The target was a DUF503 domain-containing protein from Calditerrivibrio nitroreducens.

Target sequence: MLIGSLLLKMNIPAARTLKDKRSVINSLKAKLRNKFNVSVAEVGDKDFWQSAEIAIVVVGDESALIDSQLQEVIKFVENTRDAFIVDIQQEIF

Starting antibody Fv, numbered sequentially along each chain: VH: EVQLQQSGAELVKPGASVKLSCTASGFTITLRNIHWVKQRPEKGLEWIGRIIPVIGKTKYDPKFQDKATITADTSSNTAYLQLSSLTSEDTAVYYCAGTKNWAMGYWGQGTTLTVSS VL: DIQMTQSPASLSASVGETVTITCRASGNVYDDLAWYQQKQGKSPQLLVYNTNKLADGVPSRFSGSGSGTQYSLKINSLQPEDFGSYYCQHGGSAYITFGGGTKLEIK

A model of the two together, with the target as the first chain:
């Protein structure tokens, strides 16, 4: 059993309040859950209006398949108009 | 062991181009930001730009927008910095760096570039 | 772009003293502030990330603090191996900026 983790640092430039940010991030989390078989949560920068850290976790039995799934997740997030990827960190356990 | 191994020193003439390389071992660059940083002799650090190799997305400091091109080859686990229209102001040590803890936690050893007629 | 103003540009201190280096950002960097040490002839090394978190292997005599636009690196009880240059860096936006650096010389 392998666990793939993906951490995304996101910028939300149009957010003016925490409510604005949460709306964008909650929409993204819902889209990710609908599109992929993943667990997803906001895990950092929760009190910041224009920044969020999003964790995405998958399980599998081959690292190459986990890498491929996480690459598709990143490409999906990149097509989001309201939030932009600033930085990426990835590990497989 | 995690390493970023950079290509060797370069001596080039003004007006030429050069392509510097940065190869990772102990991790894959595909799902990380890879940065390039310039340091002129006895000067501070200047961020040139970065690439997110999995999507090929780059971002440059505006002053390097027309000077630098950052690319990556995920199959060889290597990032590249190409510098064009070289002048003496491009004489510097160039570092590549990879993300750890949302910062530049992995650094290459640096490549010395000398631009001299 | 957010500009980072680092001070002082140079600093001399004795072994055992405590020094503080500061960075001022031209806008809010949302605590996404890192500090690097560069010894002469070497690559930079990460000391502090996210304002106050020490990188692996960094002695506890180093500490970071700050918020908003004002950030500091404190080095307690200076050791001979602490001399070199120190740089702050923000990463809270799409662009990255380093401070101008602080050269720390041990008397």
């Amino acid at each position: 059993m392998l666990i793939g983790s993906l951490l995304l640092k996101m910028n939300i430039p149009a957010a003016r309040t925490l409510k604005d940010k949460r709306s964008v991030i909650n929409s993204l989390k819902a889209k990710l859950r609908n599109k992929f078989n993943v667990s997803v949560a906001e895990v950092g920068d929760k009190d910041f209006w224009q920044s969020a850290e999003i964790a995405i976790v998958v399980v599998g039995d081959e690292s190459a398949l986990i890498d491929s799934q996480l690459q598709e997740v990143i490409k999906f997030v990149e097509n989001t108009r309201d939030a932009f990827i600033v930085d990426i960190q990835q590990e497989i356990f | 062991e995690v390493q970023l191994q950079q290509s060797g020193a370069e001596l080039v003439k003004p007006g030429a181009s050069v392509k510097l390389s940065c190869t990772a071992s102990g991790f894959t660059i595909t799902l990380r930001n890879i940065h390039w940083v310039k340091q002129r002799p006895e000067k501070g650090l200047e961020w040139i730009g970065r690439i997110i190799p999995v999507i090929g997305k780059t971002k440059y400091d505006p002053k390097f927008q027309d000077k630098a091109t950052i690319t990556a080859d995920t199959s060889s686990n290597t990032a590249y910095l190409q510098l064009s229209s070289l002048t003496s102001e491009d004489t510097a040590v160039y570092y590549c760096a990879g993300t750890k803890n949302w910062a530049m936690g992995y650094w290459g050893q640096g490549t010395t570039l000398t631009v001299s007629s | 772009d957010i500009q980072m103003t680092q001070s002082p540009a140079s600093l001399s201190a004795s072994v055992g003293e405590t020094v503080t280096i500061t960075c001022r950002a031209s806008g809010n960097v949302y605590d996404d502030l890192a500090w690097y040490q560069q010894k002469q002839g070497k690559s930079p090394q990460l000391l502090v990330y996210n304002t106050n978190k020490l990188a692996d292997g960094v002695p506890s005599r180093f500490s970071g603090s700050g918020s908003g636009t004002q950030y500091s690196l404190k080095i307690n009880s200076l050791q001979p191996e602490d001399f070199g240059s120190y740089y702050c860096q923000h990463g809270g936006s799409a662009y990255i900026t380093f401070g101008g650096g602080t050269k720390l010389e041990i008397k």

All structures and binding effects here are computed estimates that only experiments could confirm.

The first step paired VH Asn33Asp with VH Ala103Thr, and in their presence predicted binding appeared unaffected. Asn33, in CDR-H1, had hydrogen-bonded to the target's Asp87 and Val86 backbone. Aspartate lost those bonds and put like charges together, though a new salt bridge from VH Arg50 to target Asp87 may have compensated. Position 103 made no steady contact either way, and the starting design remained the baseline.

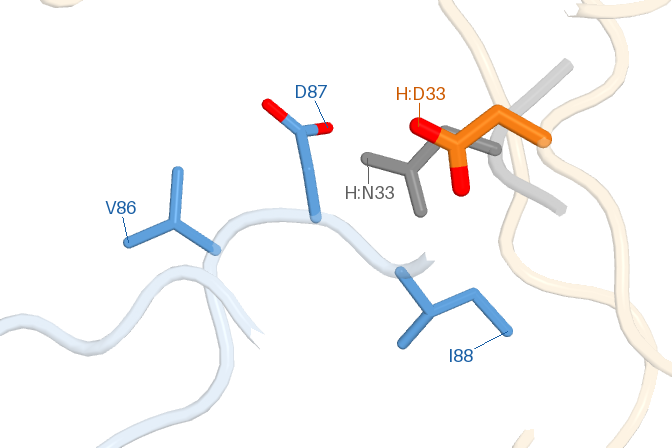
VH Asn33Asp near target Val86, Asp87 and Ile88, with the old side chain gray, the new one orange and target residues blue. In every panel, a dashed line is a polar contact in that particular model; the description keeps to bonds found in a majority of the models.

Given VH Leu31Ser, predicted binding rose sharply. Leucine had rested against the target's Gln71, Ile74 and Gln90. Serine kept only the Gln90 contact but added a backbone-to-backbone hydrogen bond with it. The smaller side chain probably let CDR-H1 settle close enough to pair with the edge of the target's strand. This became the baseline.

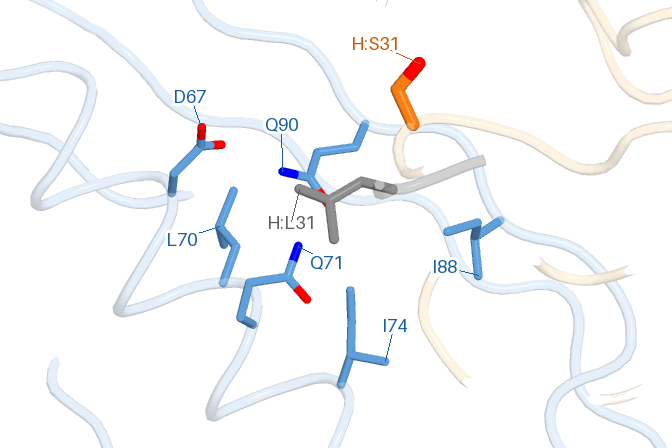
VH Leu31Ser with target Gln71, Ile74 and Gln90.

Next door came VH Thr30Asp, and predicted affinity was maintained. Threonine had only grazed the target's Ile88 and Gln90, whereas aspartate made a backbone hydrogen bond to Gln90. The extra bond brought no evident benefit, so threonine stayed.

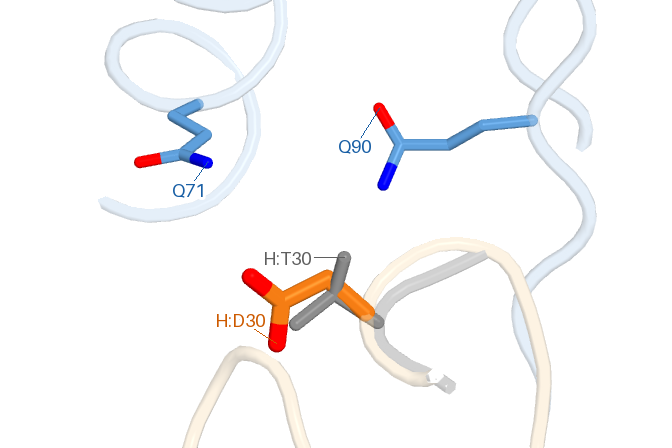
VH Thr30Asp beside target Gln71 and Gln90.

With VL Tyr30Thr and VL Ser93Leu in place, modelled binding appeared enhanced. Threonine preserved tyrosine's contact with target Phe48. In CDR-L3, serine had reached only target Asn11, while leucine also covered Gln50 and Ser51. That extra buried surface is a plausible source of the gain, although neither mutation was tested alone. Both joined the baseline, despite VL Asp32 now lying near the target's acidic Asp45 and Glu53.

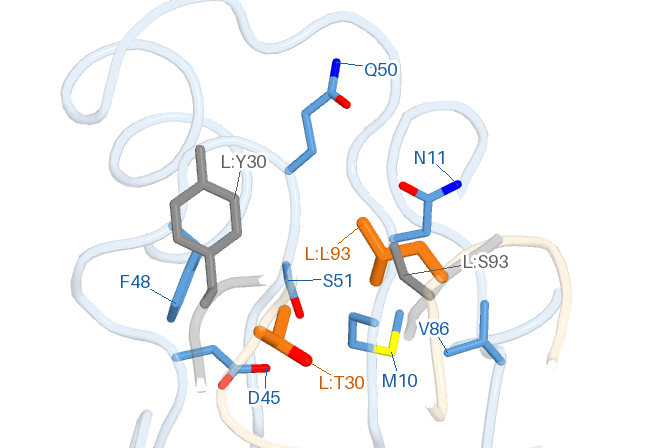
VL Ser93Leu and Tyr30Thr among target Asn11, Phe48, Gln50 and Ser51.

Given VH Arg32Gly together with VH Trp102Ile, expected binding dropped steeply. The CDR-H3 tryptophan had spread across the target's Leu7 to Lys9 and Asp87 to Gln89, and hydrogen-bonded to Glu53. Isoleucine, smaller and lacking a ring NH, lost Leu8, Lys9 and Glu53. Arg32 had hardly met the target, but its removal could also have contributed. Neither mutation was kept.

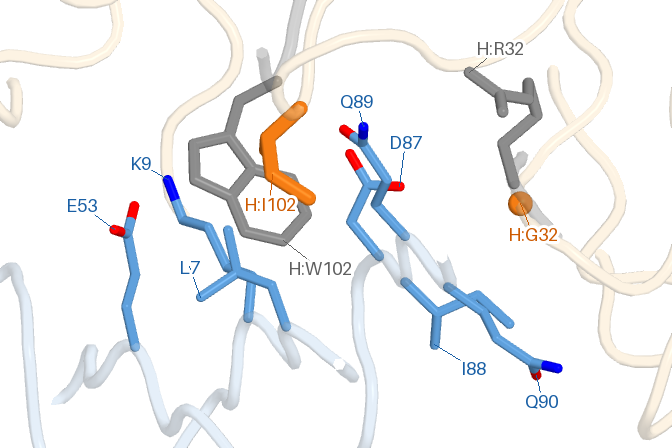
VH Trp102Ile and Arg32Gly with target Leu7, Lys9, Glu53 and Asp87 to Gln90.

The next step tried VH Arg32Trp alone, and predicted affinity worsened greatly. Both side chains merely brushed the target, so direct contacts explain little. Arginine may support the shape of the binding loops, and it was retained. This result also means the previous loss cannot be pinned on position 102 alone.

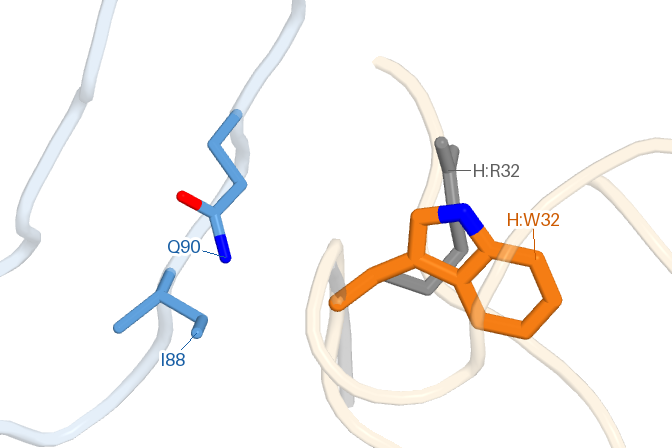
VH Arg32Trp near target Ile88 and Gln90.

In the presence of VH Lys57Arg and VL Leu93Tyr, computed binding appeared unchanged. Arginine, in CDR-H2, preserved lysine's salt bridge to target Glu78 and added a hydrogen bond to the Ile85 backbone. Tyrosine held on to target Gln50 and Ser51 but lost Asn11. The baseline stood.

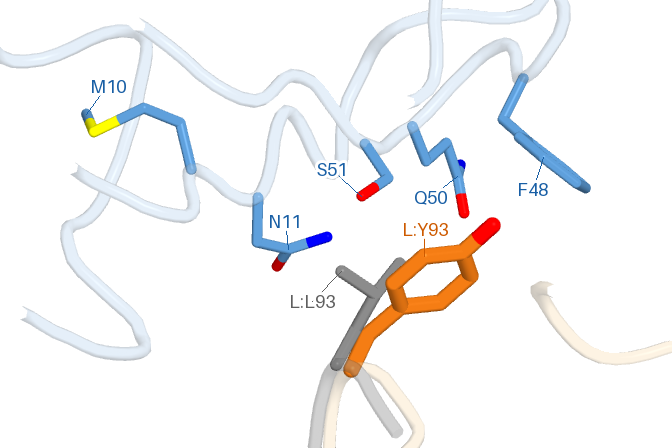
VL Leu93Tyr with target Asn11, Gln50 and Ser51.

Given the combination of VH Thr28Ser, Ile55Leu and Gly105Ala with VL Thr30Tyr, predicted binding rose. Leucine at VH 55 extended isoleucine's contact with target Glu78 to Ile74, a good hydrophobic partner on the same helix. The restored VL tyrosine touched target Asp47 as well as Phe48, and VL Asp32 no longer crowded the target's acidic residues. VH 28 and 105 made no steady contact. Credit could not be divided, and all four mutations entered the baseline.

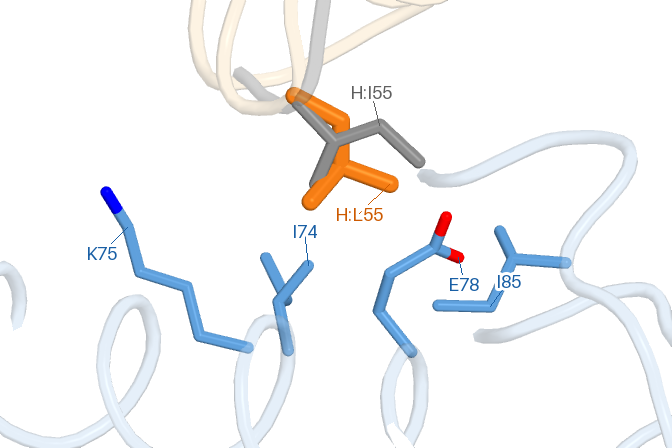
VH Ile55Leu with target Ile74, Lys75, Glu78 and Ile85.

VH Asn101Asp followed, with predicted affinity maintained. This CDR-H3 residue hydrogen-bonded to target Gln89 through its backbone both before and after, which may be why the side chain mattered little. Asparagine stayed.

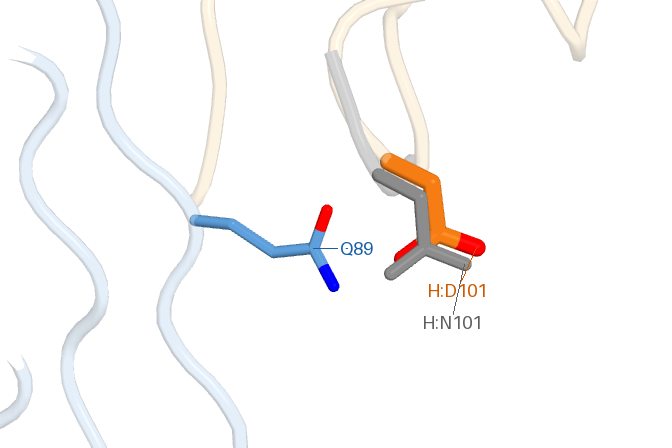
VH Asn101Asp beside target Gln89.

With VH Trp102Phe, modelled binding appeared unaffected. Phenylalanine gave up the hydrogen bond to target Glu53 and the contacts with Ile88 and Gln89, but still lay across Leu7, Leu8, Lys9, Glu53 and Asp87. An aromatic face therefore seemed more useful here than tryptophan's hydrogen bond, though new contacts from VH Arg32 may have helped. The baseline kept tryptophan.

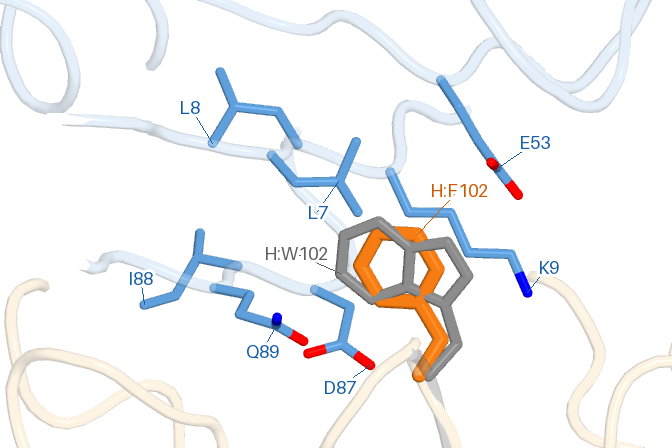
VH Trp102Phe against target Leu7 to Lys9, Glu53 and Asp87 to Gln89.

Given VH Val54Tyr and Leu55Phe plus VL Tyr30Phe and Leu93Met, expected binding fell a long way. The new CDR-H2 rings kept the contacts with the target's helix, but Phe55 also reached target Ile85, which VH Ile52 no longer touched. VL Phe30 lost target Asp47, and Met93 traded Gln50 for Val86. Crowding in CDR-H2 is one possible cause, though the contacts leave the size of the drop unexplained. The set was discarded.

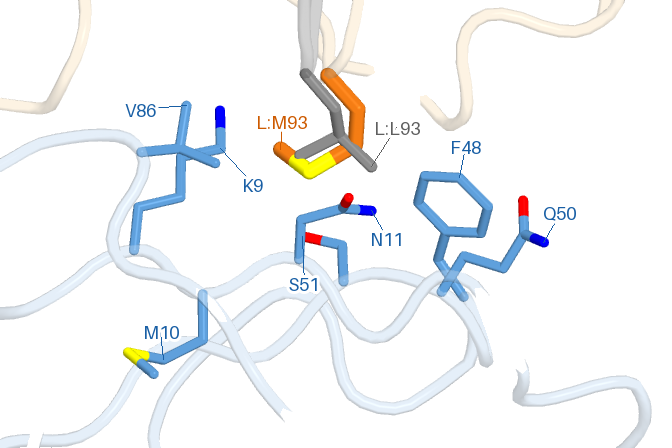
VL Leu93Met among target Asn11, Phe48, Gln50, Ser51 and Val86.

After VH Lys100Arg and VL Leu93Ile, predicted affinity held steady. Arginine formed a salt bridge with target Glu91, which lysine had scarcely reached. Isoleucine kept leucine's contacts with target Asn11, Phe48 and Gln50 but lost Ser51. Salt bridges at an interface's rim often add little because water competes for both partners. The baseline was unchanged.

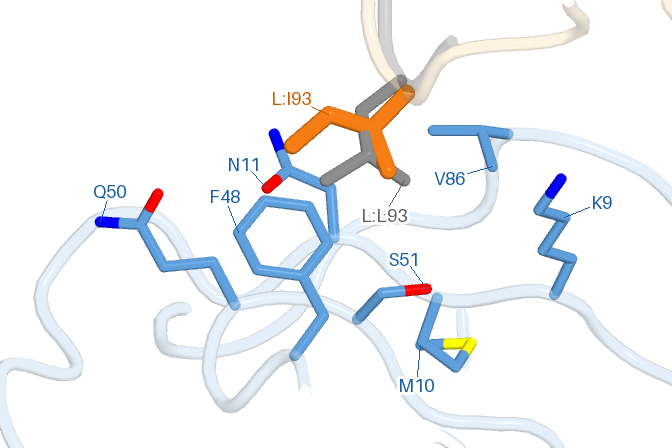
VL Leu93Ile with target Asn11, Phe48, Gln50 and Ser51.

In the presence of VH Ser31Gly, Leu55Lys and Lys57Asp and VL Gly92Lys, computed binding appeared greatly diminished. Asp57 replaced the salt bridge to target Glu78 with a like-charge pairing, and Lys55 lost target Ile74. Gly31 kept its backbone bond to target Gln90 but no longer packed against it. VL Lys92, where glycine had made little contact, bridged to target Asp45 but sat near the positive Lys9. Charge repulsion probably contributed, and nothing was carried forward.

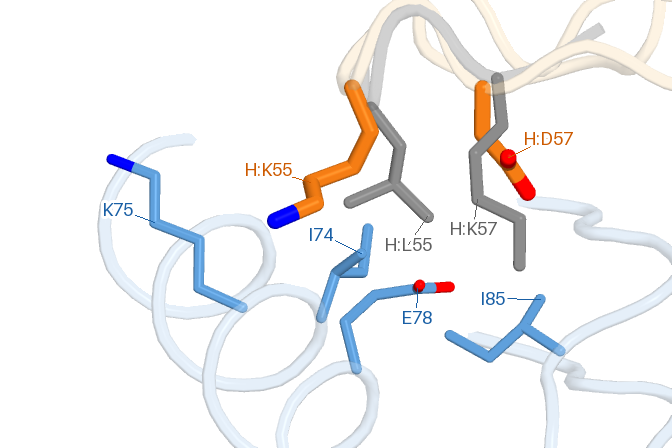
VH Leu55Lys and Lys57Asp with target Ile74, Glu78 and Ile85.

Given VH Ser31Asn and Arg32Lys with VL Tyr30Asp and Leu93Phe, predicted binding dropped heavily. Asn31 touched target Gln71 and Ile74, as the original leucine had, and lost the backbone pairing with Gln90, although Lys32 bonded to that backbone. VL Asp30 let go of target Asp47 and Phe48, while Phe93 shifted toward Lys9 and Val86. VH Asn33 also changed partners, suggesting that the whole binder had moved. The baseline stood.

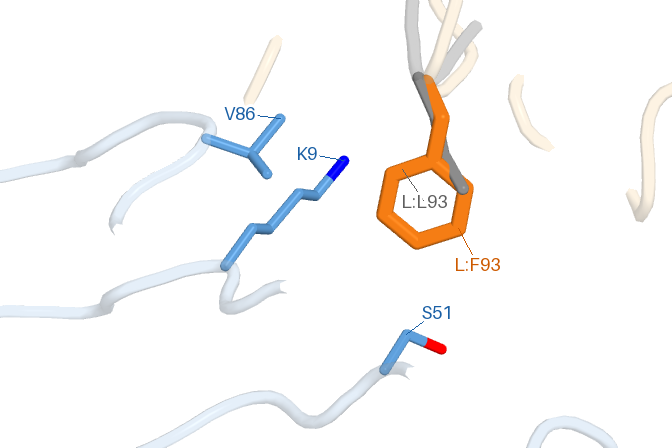
VL Leu93Phe with target Lys9, Ser51 and Val86, the old binder laid onto the new pose.

Next came VH Thr30Asn and Asn33Ala with VL Gly91Asp and Gly92Asp, and predicted affinity worsened. Asn30 lost the hydrogen bond that threonine made to target Gln71 in this baseline, and Ala33 could not bond to Val86 or Asp87. Where the VL glycines had made little or no contact, Asp91 gained a salt bridge to target Lys9 but approached Asp87, and Asp92 found no partner. The lost bonds may have outweighed the new bridge, and the mutations were dropped.

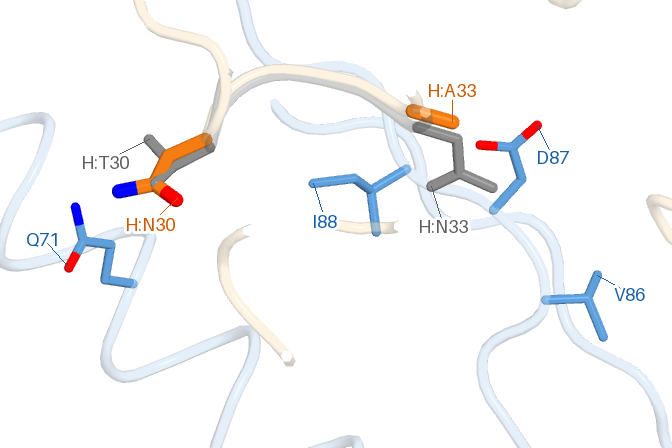
VH Asn33Ala and Thr30Asn with target Gln71, Val86, Asp87 and Ile88.

With VH Ser31Thr, modelled binding appeared unaffected. Threonine reproduced both serine's packing on target Gln90 and the backbone pairing, suggesting room for an extra methyl group. Serine remained in the baseline.

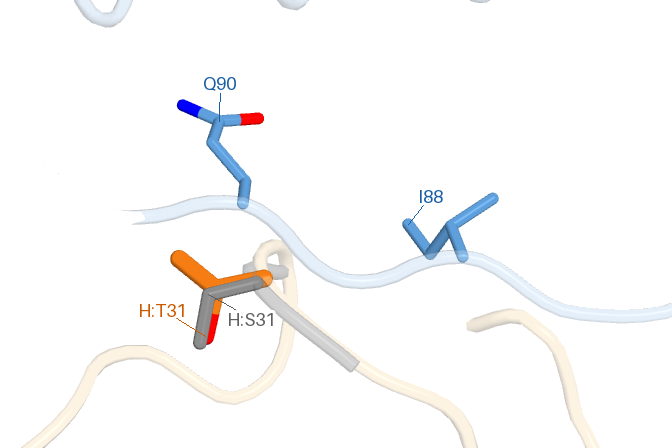
VH Ser31Thr near target Ile88 and Gln90.

Given VH Ile52Phe and VL Tyr30His, expected binding fell sharply. Isoleucine had sat against the target's hydrophobic Ile85 and Ile88, whereas phenylalanine left Ile88 for Val86 and the charged Asp87. Histidine kept target Phe48 but lost Asp47. A poor fit for the larger ring at VH 52 is plausible, though it was not tested separately. Neither mutation was kept.

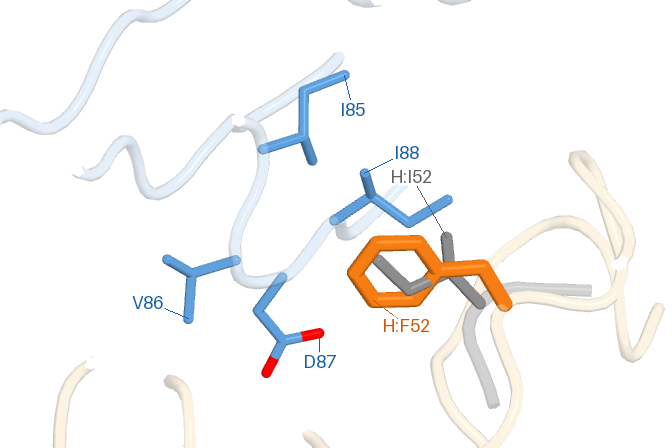
VH Ile52Phe against target Ile85 to Ile88.

VL Tyr30Phe was then tried alone, and predicted affinity was maintained. Removing the hydroxyl cost the contact with target Asp47, while the ring stayed on Phe48. The Asp47 contact thus seemed dispensable, which points to the other mutations in the earlier losing sets that had phenylalanine or histidine here. Tyrosine stayed.

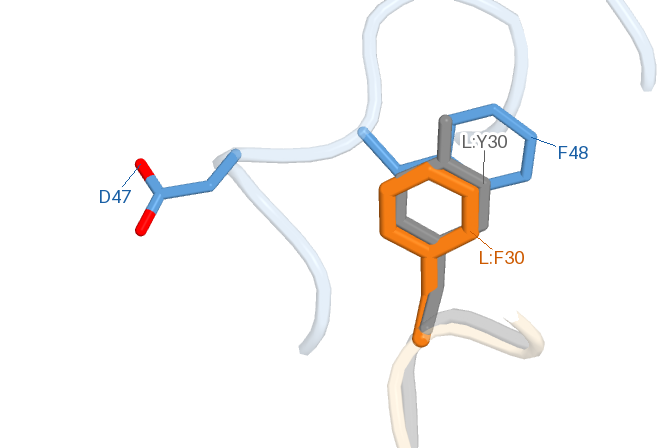
VL Tyr30Phe beside target Asp47 and Phe48.

The best design was therefore the baseline set in the eighth step, carrying VH Thr28Ser, Leu31Ser, Ile55Leu and Gly105Ala and VL Ser93Leu. It was predicted to bind far better than the start, with a confidently modelled interface.

Final sequence: VH: EVQLQQSGAELVKPGASVKLSCTASGFSITSRNIHWVKQRPEKGLEWIGRIIPVLGKTKYDPKFQDKATITADTSSNTAYLQLSSLTSEDTAVYYCAGTKNWAMAYWGQGTTLTVSS VL: DIQMTQSPASLSASVGETVTITCRASGNVYDDLAWYQQKQGKSPQLLVYNTNKLADGVPSRFSGSGSGTQYSLKINSLQPEDFGSYYCQHGGLAYITFGGGTKLEIK

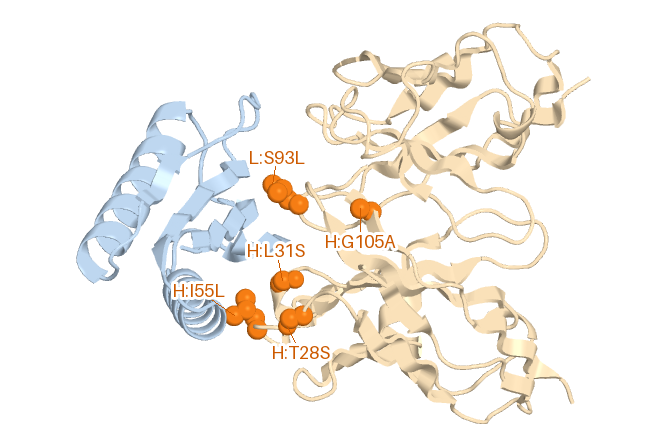
The final complex, with the target pale blue, the binder pale orange and side chains that differ from the start shown as orange spheres.

For this target, the predictions favor a binder that lies closely along the strand from Ile85 to Gln90. That calls for serine or threonine at VH 31 to allow backbone pairing with target Gln90, a hydrogen-bonding residue such as asparagine at VH 33, and an aromatic ring at VH 102 over target Leu7 to Lys9. Arginine at VH 32 is worth preserving despite its sparse contacts.

On the evidence of combined mutations, the models also favor aliphatic residues at VH 52, 54 and 55 against target Ile74, Ile85 and Ile88, and a positive charge at VH 57 facing Glu78. In VL, they favor a leucine-like side chain at 93 near target Asn11 and Gln50, and accept tyrosine or phenylalanine at 30 against Phe48. Leucine at VH 31 and tryptophan at VH 32 are best avoided. So, less certainly, are bulky rings in CDR-H2, an acid facing target Glu78, and charges replacing the CDR-L3 glycines.